# Substitutions in a minibinder against NAD(+) diphosphatase

The target is NAD(+) diphosphatase from Coriobacteriales.

Target sequence: MAYAEDPAYCEVCGERLVLREQPEDGPQPWCPHCEAWRYPHFSVGVSMIVYHPDGERILTIDQYGKHGILVAGYVARGDDLESTVRREVREETGLELATVTYNASSFFSPSNTLMVNFVCRAKGSDVHLNEGEVDSAHWVDAHEVLGAMPEGSLARWFVQRHLESRGWGKL

Starting binder: MTKEEKREVMEEIIAFLEKNGLEEYVLDAHEPFFPPIVENALREANLSDEEKEELRALLRRLMR

Modelled complex:
Amino acid sequence: MAYAEDPAYCEVCGERLVLREQPEDGPQPWCPHCEAWRYPHFSVGVSMIVYHPDGERILTIDQYGKHGILVAGYVARGDDLESTVRREVREETGLELATVTYNASSFFSPSNTLMVNFVCRAKGSDVHLNEGEVDSAHWVDAHEVLGAMPEGSLARWFVQRHLESRGWGKL
Amino acid sequence: MTKEEKREVMEEIIAFLEKNGLEEYVLDAHEPFFPPIVENALREANLSDEEKEELRALLRRLMR
């Protein structure tokens, strides 16, 4: 698995960084000129398992020919997780949420993003897609949803973990 | 760029990655995360210089 490259130059003064041993964190980027650590940055994102009001179906979306995707988005500077969850779901699907509950988090190295996943319950079931960006949406029975998702995707892993925590056994 | 034109570019990038055996990069593709994924592929993936230039050109079109 590939990771985003560590910074080579100081973002403040422009000088070349060196690796310096940090007692708790091991080798980390250091600016000799500023005499300061320059830890690598990463993004924060949210993804959402959205239940239908019936509590039995989970929303998946299709985008760019890919199927079995969860609603997701970046957390913007200054925002919190819960408000981002509600905004992204509303913007992509038109749905309002009754509940939002933390599920799990995982670092998604392909985009250098800490993904924080939430289980949500929609207030209604009428989906109004953001045309041109989301191709279609599906309310999928929770018993069938893993089969509708790509093997090995992080989104699928979040759903599997959630279902196992509900007592569905090892999936 | 229209939303339709953006979709077409996204689909071209996905097809390029799949054609070159890099489908793992698109398993979790969602529009806002996609540019960093492509940049990571440009840095890390085993692509020829010509293939990298093609992918860069597609990314530039996406970001216009």
């Amino acid at each position: 698995m590939a990771y985003a490259e560590d910074p080579a130059y100081c973002e403040v003064c422009g000088e070349r960084l060196v690796l310096r041993e940090q007692p708790e964190d091991g080798p980390q980027p250091w600016c000799p000129h500023c005499e300061a650590w320059r830890y690598p940055h990463f993004s924060v994102g949210v993804s959402m398992i959205v239940y239908h009001p019936d509590g039995e179906r989970i929303l998946t979306i299709d985008q760019y020919g890919k199927h079995g995707i969860l609603v997701a988005g970046y957390v913007a500077r200054g925002d919190d997780l819960e408000s981002t969850v509600r905004r992204e779901v509303r913007e992509e699907t038109g749905l309002e949420l009754a509940t939002v509950t933390y599920n799990a988090s995982s670092f998604f190295s392909p985009s250098n993003t800490l993904m924080v996943n939430f289980v949500c319950r929609a207030k209604g079931s009428d989906v109004h897609l953001n045309e041109g960006e989301v191709d279609s949406a599906h309310w999928v029975d929770a018993h069938e949803v893993l089969g509708a998702m790509p093997e090995g995707s992080l989104a699928r892993w979040f759903v599997q973990r959630h279902l196992e925590s509900r007592g569905w056994g090892k999936l | 760029m229209t939303k339709e034109e953006k979709r077409e570019v996204m689909e071209e990038i996905i097809a390029f990655l799949e054609k070159n055996g890099l489908e793992e990069y698109v398993l979790d593709a969602h529009e806002p995360f996609f540019p960093p994924i492509v940049e990571n592929a440009l840095r890390e993936a085993n692509l020829s210089d010509e293939e990298k230039e093609e992918l860069r050109a597609l990314l530039r079109r996406l970001m216009r």

All structures and binding effects here, however plausible, are computed rather than measured.

## 1. R7L and V26W

In the binder's first helix, R7 lies against target Y64 and forms a salt bridge with target D135. V26, in the second helix, grazes target K66. The variant is predicted to bind worse than the start. It has no reliable pose, so contacts cannot explain why.

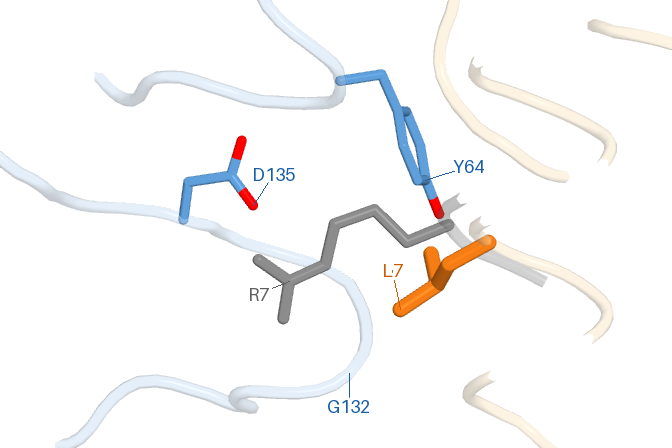
R7L near target Y64, G132 and D135, with the old side chain gray, the new one orange and target residues blue. Here and below, any dashes link polar atoms that lie close in one sampled model; the discussion ignores those that don't recur across predictions.

## 2. R7P and E31D

R7 changes again, along with third-helix E31, which touches target Y64 and hydrogen bonds through its backbone to target Q63. Predicted affinity decreases relative to the start, and the binder's placement is uncertain. Proline may disturb the first helix, but its effect is not isolated.

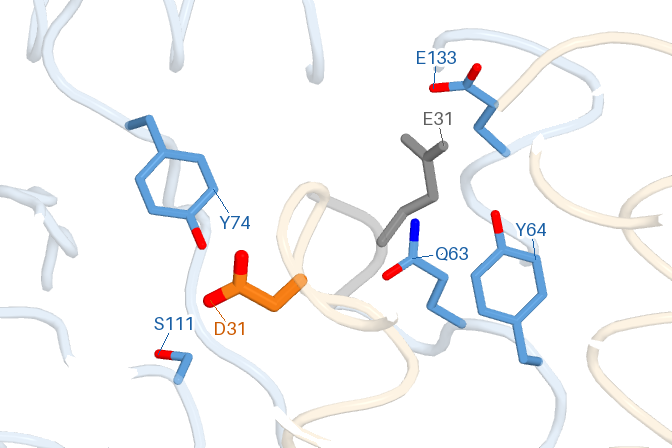
E31D laid onto the earlier pose, near target Q63, Y64 and E133.

## 3. D28T and H30W

Both sit in the binder's central loop. D28 contacts target F108, S153 and L154 and hydrogen bonds to the backbone of L154 and A155; H30 touches target A72. The variant ranks about level with the start, which is retained. T28 has no stable contact, while W30 reaches target A72 and E92, so gains may offset losses.

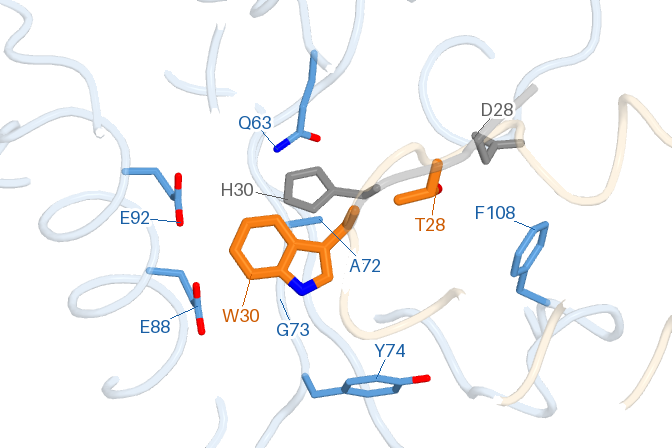
D28T and H30W with target A72, E92 and F108.

## 4. E11M and A29P

First-helix E11 rests on target Y64, and loop residue A29 only brushes target Q63 and I69. The modelled interaction gets stronger, and both substitutions carry forward. M11 still meets Y64, while P29 fits against target Y64, K66 and I69. Proline may stiffen the loop, and methionine may suit the aromatic ring better than glutamate; either could supply the gain.

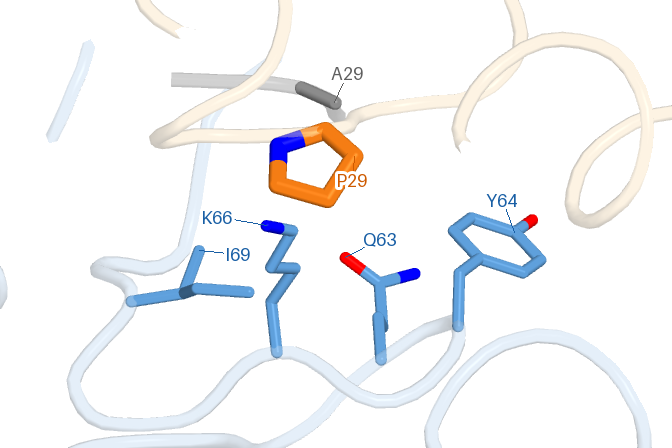
A29P among target Q63, Y64, K66 and I69.

## 5. E23D and D28K

E23, in the second helix, has no lasting target contact, while D28 bonds to the target backbone at L154 and A155. This variant ranks far worse than the best design so far. The pose shifts, with K28 lying along target A72, G73 and Y74 and pairing with E92. That salt bridge apparently cannot replace the old hydrogen bonds, which a lysine side chain cannot accept.

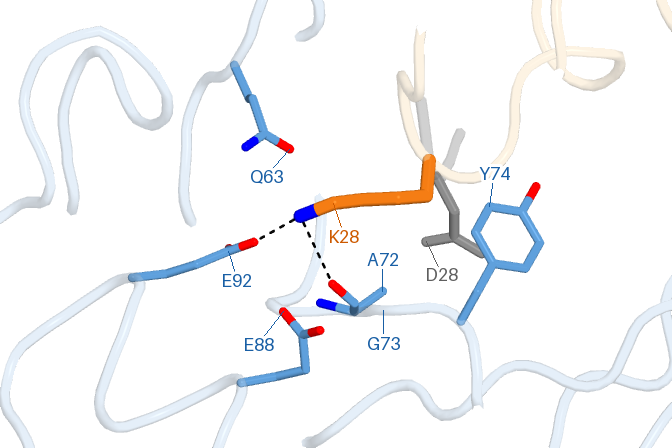
D28K near target A72, Y74 and E92, with the old binder laid onto the new pose.

## 6. F33L and I37V

In the third helix, F33 covers target G73, Y74 and M115, and I37 meets target P110 and S111. By the model, the variant is less likely to bind. V37 keeps both partners but L33 keeps only Y74, suggesting that the smaller side chain at 33 leaves this patch underfilled.

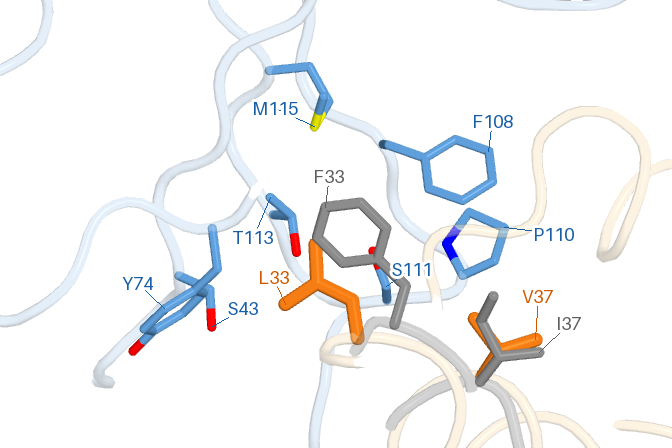
F33L and I37V with target Y74, P110, S111 and M115.

## 7. R7L and E31H

Binder R7 engages target Y64 and D135, while E31 now only skims Y64. Predicted affinity decreases sharply, with no dependable pose to interpret. Both variants containing R7L fare worse, which casts suspicion on leucine here, though neither tests it alone.

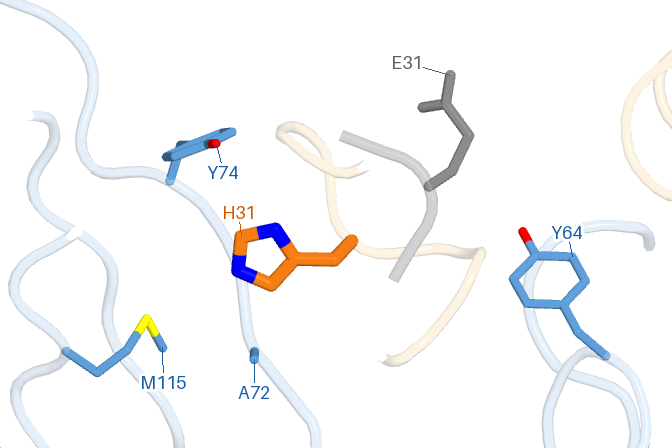
E31H laid onto the earlier pose, with target Y64, A72, Y74 and M115.

## 8. D28E and P32E

Binder D28 bonds to the backbone of target L154 and A155, and third-helix P32 leans on target Y74. The pair is predicted to bind better and joins the best design so far. E28 keeps those bonds and adds packing against target S153 and A155, plausibly through its longer reach. E32 still touches Y74, despite sitting near the target's acidic E88 and E92. Binder E31 also gains a hydrogen bond to target Y64.

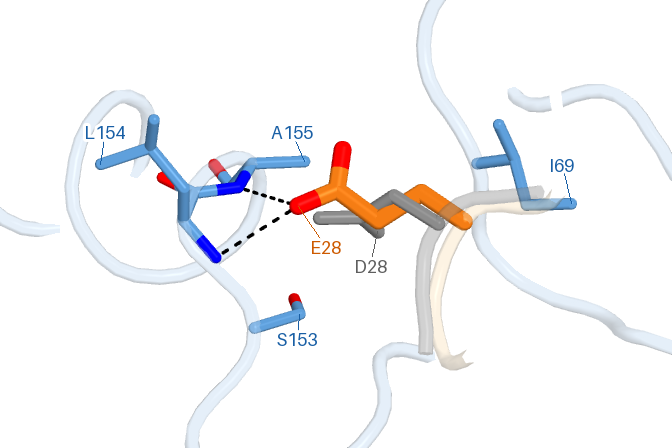
D28E beside target I69, S153, L154 and A155.

## 9. F16I and P36A

First-helix F16 makes no consistent target contact, and third-helix P36 touches target S111. Predicted affinity increases, so both substitutions are kept. I16 stays off the interface and A36 still meets S111, leaving the gain unexplained by contacts. Replacing a proline may steady the helix.

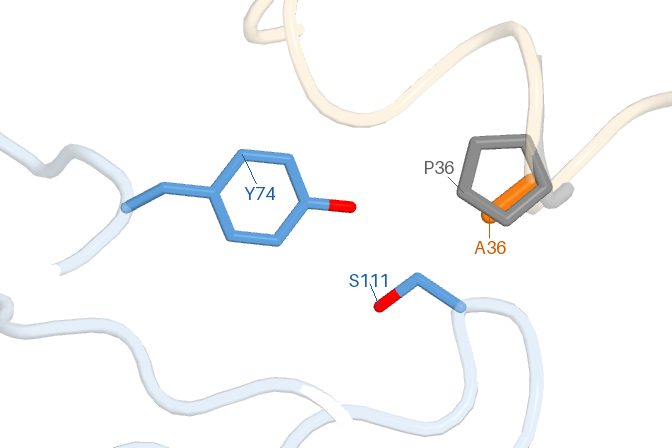
P36A with target Y74 and S111.

## 10. I14V and E28V

I14, in the first helix, lightly contacts target Y64 and K66; E28 holds the target's S153 to A155 stretch. The modelled interaction gets much weaker. The binder shifts, placing V14 against K66 and V28 against target A72, G73 and Y74, and binder E18 loses its salt bridge to K66. Valine's side chain cannot hydrogen bond, which probably releases the loop's anchor.

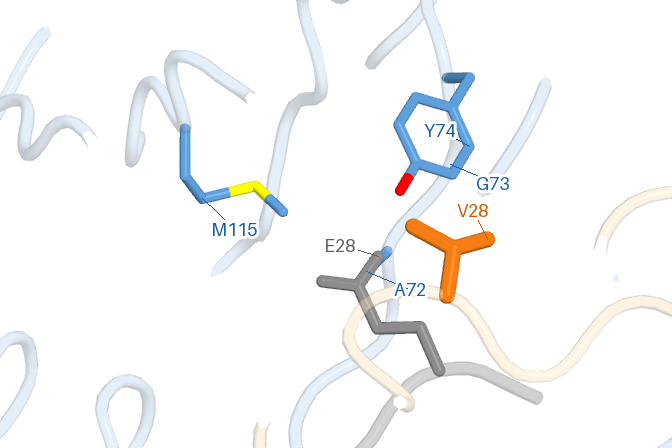
E28V near target A72, G73 and Y74, with the old binder laid onto the new pose.

## 11. L27V and E32M

Loop residue L27 touches target S153. E32 lies against target G73 and Y74, now bonding to the Y74 backbone. The variant ranks worse than the best design so far. V27 keeps S153, but M32 retains only G73, and binder H30 loses its bond to target L70. Glutamate's hydrogen bond may be worth more than relief from the nearby negative charges.

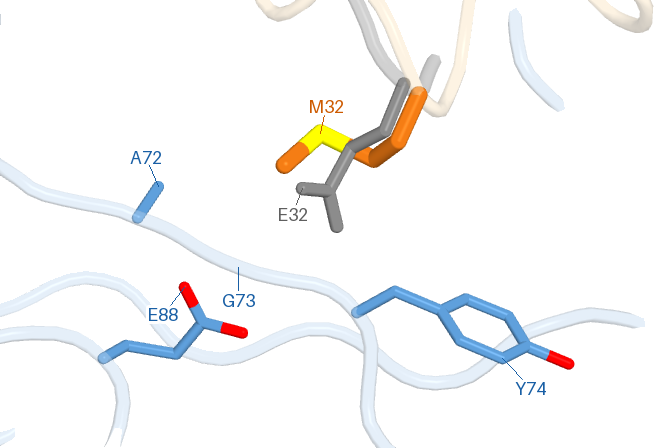
E32M with target A72, G73, Y74 and E88.

## 12. Y25R and L27N

Second-helix Y25 rests against target P110, and L27 against target S153. The model rates this variant less likely to bind. R25 still reaches P110, while N27 moves to target P150. Aromatic rings pack well on proline, so losing the ring, or leucine's nonpolar surface, may be the cost.

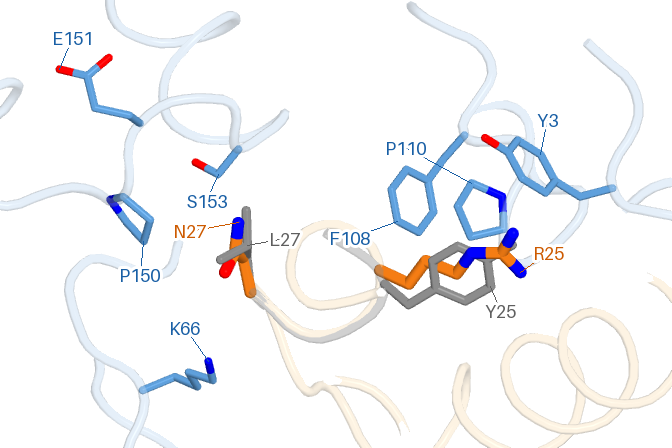
Y25R and L27N with target P110, P150 and S153.

## 13. E28Q and P29Y

Binder E28 bonds to target L154 and A155, while P29 nestles among target Q63, Y64, K66 and I69. Binding is predicted to be far worse. Both new residues make only glancing contact, and binder H30 swaps its bond with target L70 for bonds to A72 and E92. Losing the charge, the proline's shape or both seems to rearrange the loop.

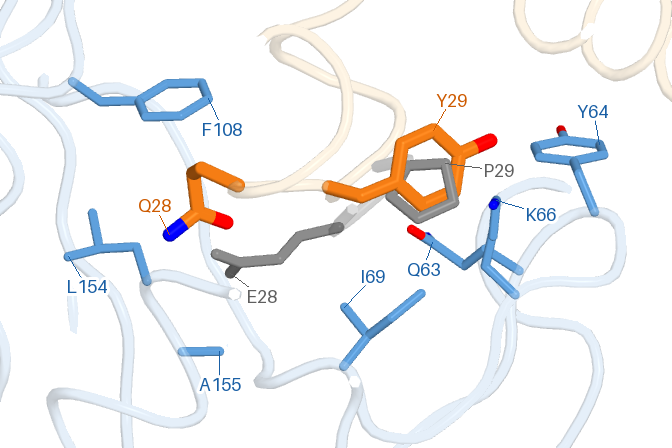
E28Q and P29Y near target Y64, I69, L154 and A155, with the old binder laid onto the new pose.

## 14. R7Q and M11I

Binder R7 and M11 both lie on target Y64, and R7 pairs with target D135. Predicted affinity is essentially unchanged, and neither substitution is kept. Q7 holds Y64 without the salt bridge, while I11 hardly reaches it. The bridge therefore looks dispensable, and its loss alone is unlikely to explain the earlier results at position 7.

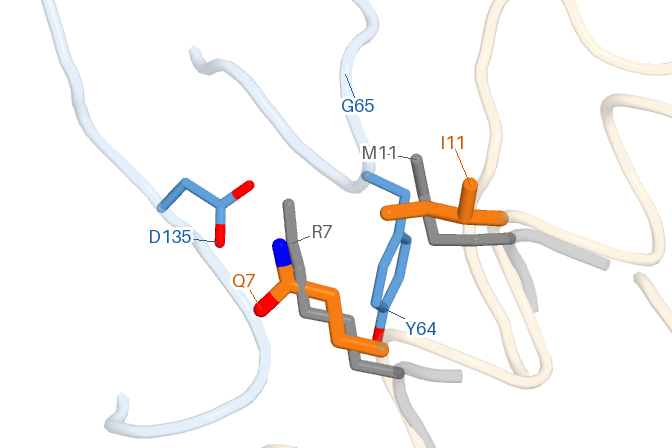
R7Q and M11I with target Y64, G65 and D135.

## 15. L27Y and E28D

Binder L27 and E28 both touch target S153, with E28 also bonding to L154 and A155. The variant ranks about the same, leaving the best design so far in place. Y27 spreads over target P150, G152 and S153 and bonds to the E151 backbone, while D28 makes only faint contacts. The tyrosine may compensate for the shorter acid.

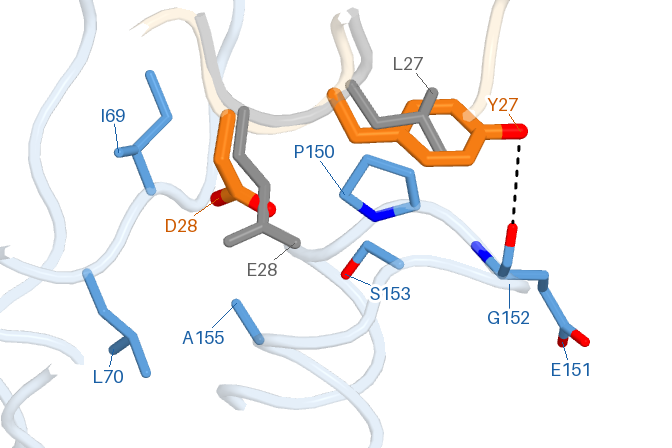
L27Y and E28D with target P150, E151, S153 and A155.

## 16. F33W and R43V

F33 sits on target G73, Y74 and M115; R43, further along the third helix, forms a salt bridge with target E5. The modelled interaction is about as strong as before, and the pair is not adopted. W33 covers more surface and hydrogen bonds to target Y74 and T113, while V43 loses the bridge. These effects may cancel.

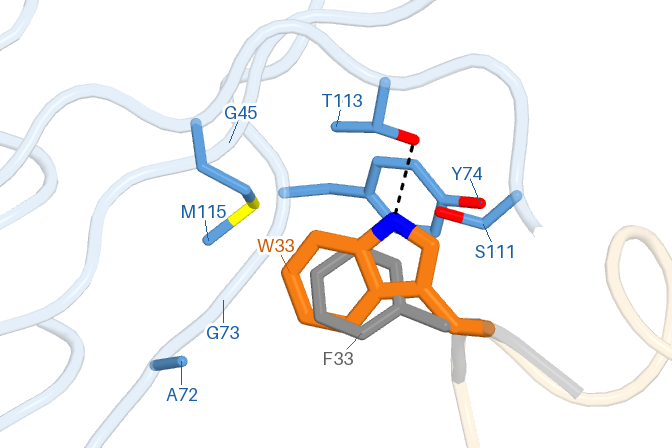
F33W among target G73, Y74, T113 and M115.

## 17. L27V and P29L

In the binder's loop, L27 meets target S153 and P29 fits against target Q63, Y64, K66 and I69. Predicted affinity decreases steeply. V27 keeps its contact, but L29 only grazes Q63 and I69, and binder H30 switches partners as in variant 13. That repetition points to the loss of proline, although L27V may contribute.

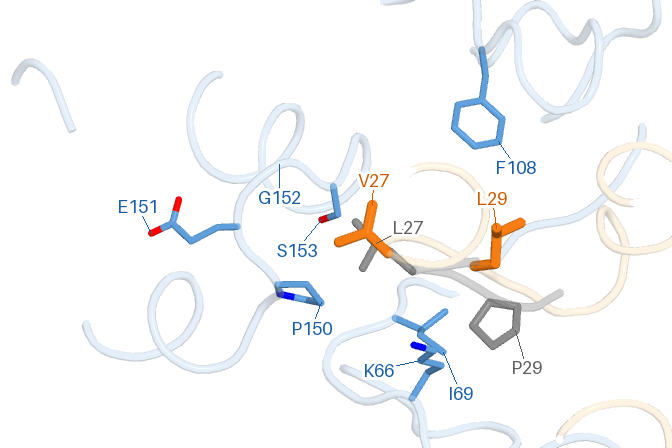
L27V and P29L with target K66, I69 and S153.

## What this target wants from a binder

The best design overall is variant 9, which carries E11M, F16I, D28E, A29P, P32E and P36A. It is predicted to bind far better than the start, with a confidently modelled interface.

Final binder: MTKEEKREVMMEIIAILEKNGLEEYVLEPHEEFFPAIVENALREANLSDEEKEELRALLRRLMR

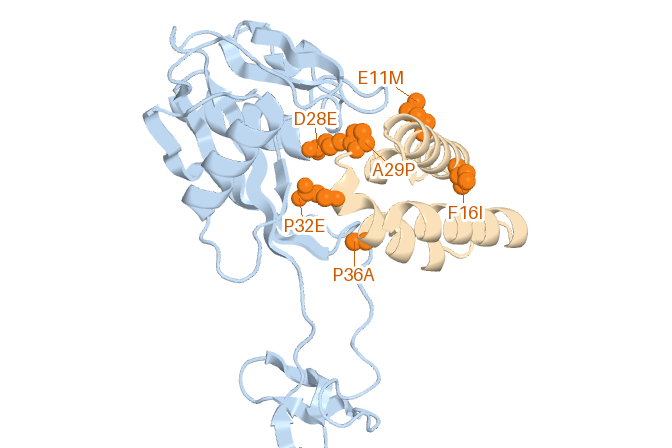
The final complex, with the target pale blue, the binder pale orange and side chains that differ from the start as orange spheres.

Because substitutions come in pairs, preferences at single positions are inferences. The predictions favor a binder loop with glutamate at 28, bonding to the backbone of target L154 and A155, and proline at 29, fitted against target Y64, K66 and I69. Every variant that puts lysine, valine or glutamine at 28, or a bulkier residue in place of P29, ranks far worse. Aspartate or threonine at 28 breaks even when introduced alongside a larger aromatic neighbor.

Around the loop, the predictions favor Y25 on target P110, leucine or possibly tyrosine at 27 on target S153, and E32 plus a large aromatic at 33 on target G73 and Y74. Alanine appears preferable to proline at 36. In the first helix, M10, M11 and a long polar residue at 7 gather around target Y64, and leucine or proline at 7 looks best avoided. Salt bridges from binder R7, E18 and R43 to target D135, K66 and E5 complete the interface, though variants lacking the first or last can hold their rank.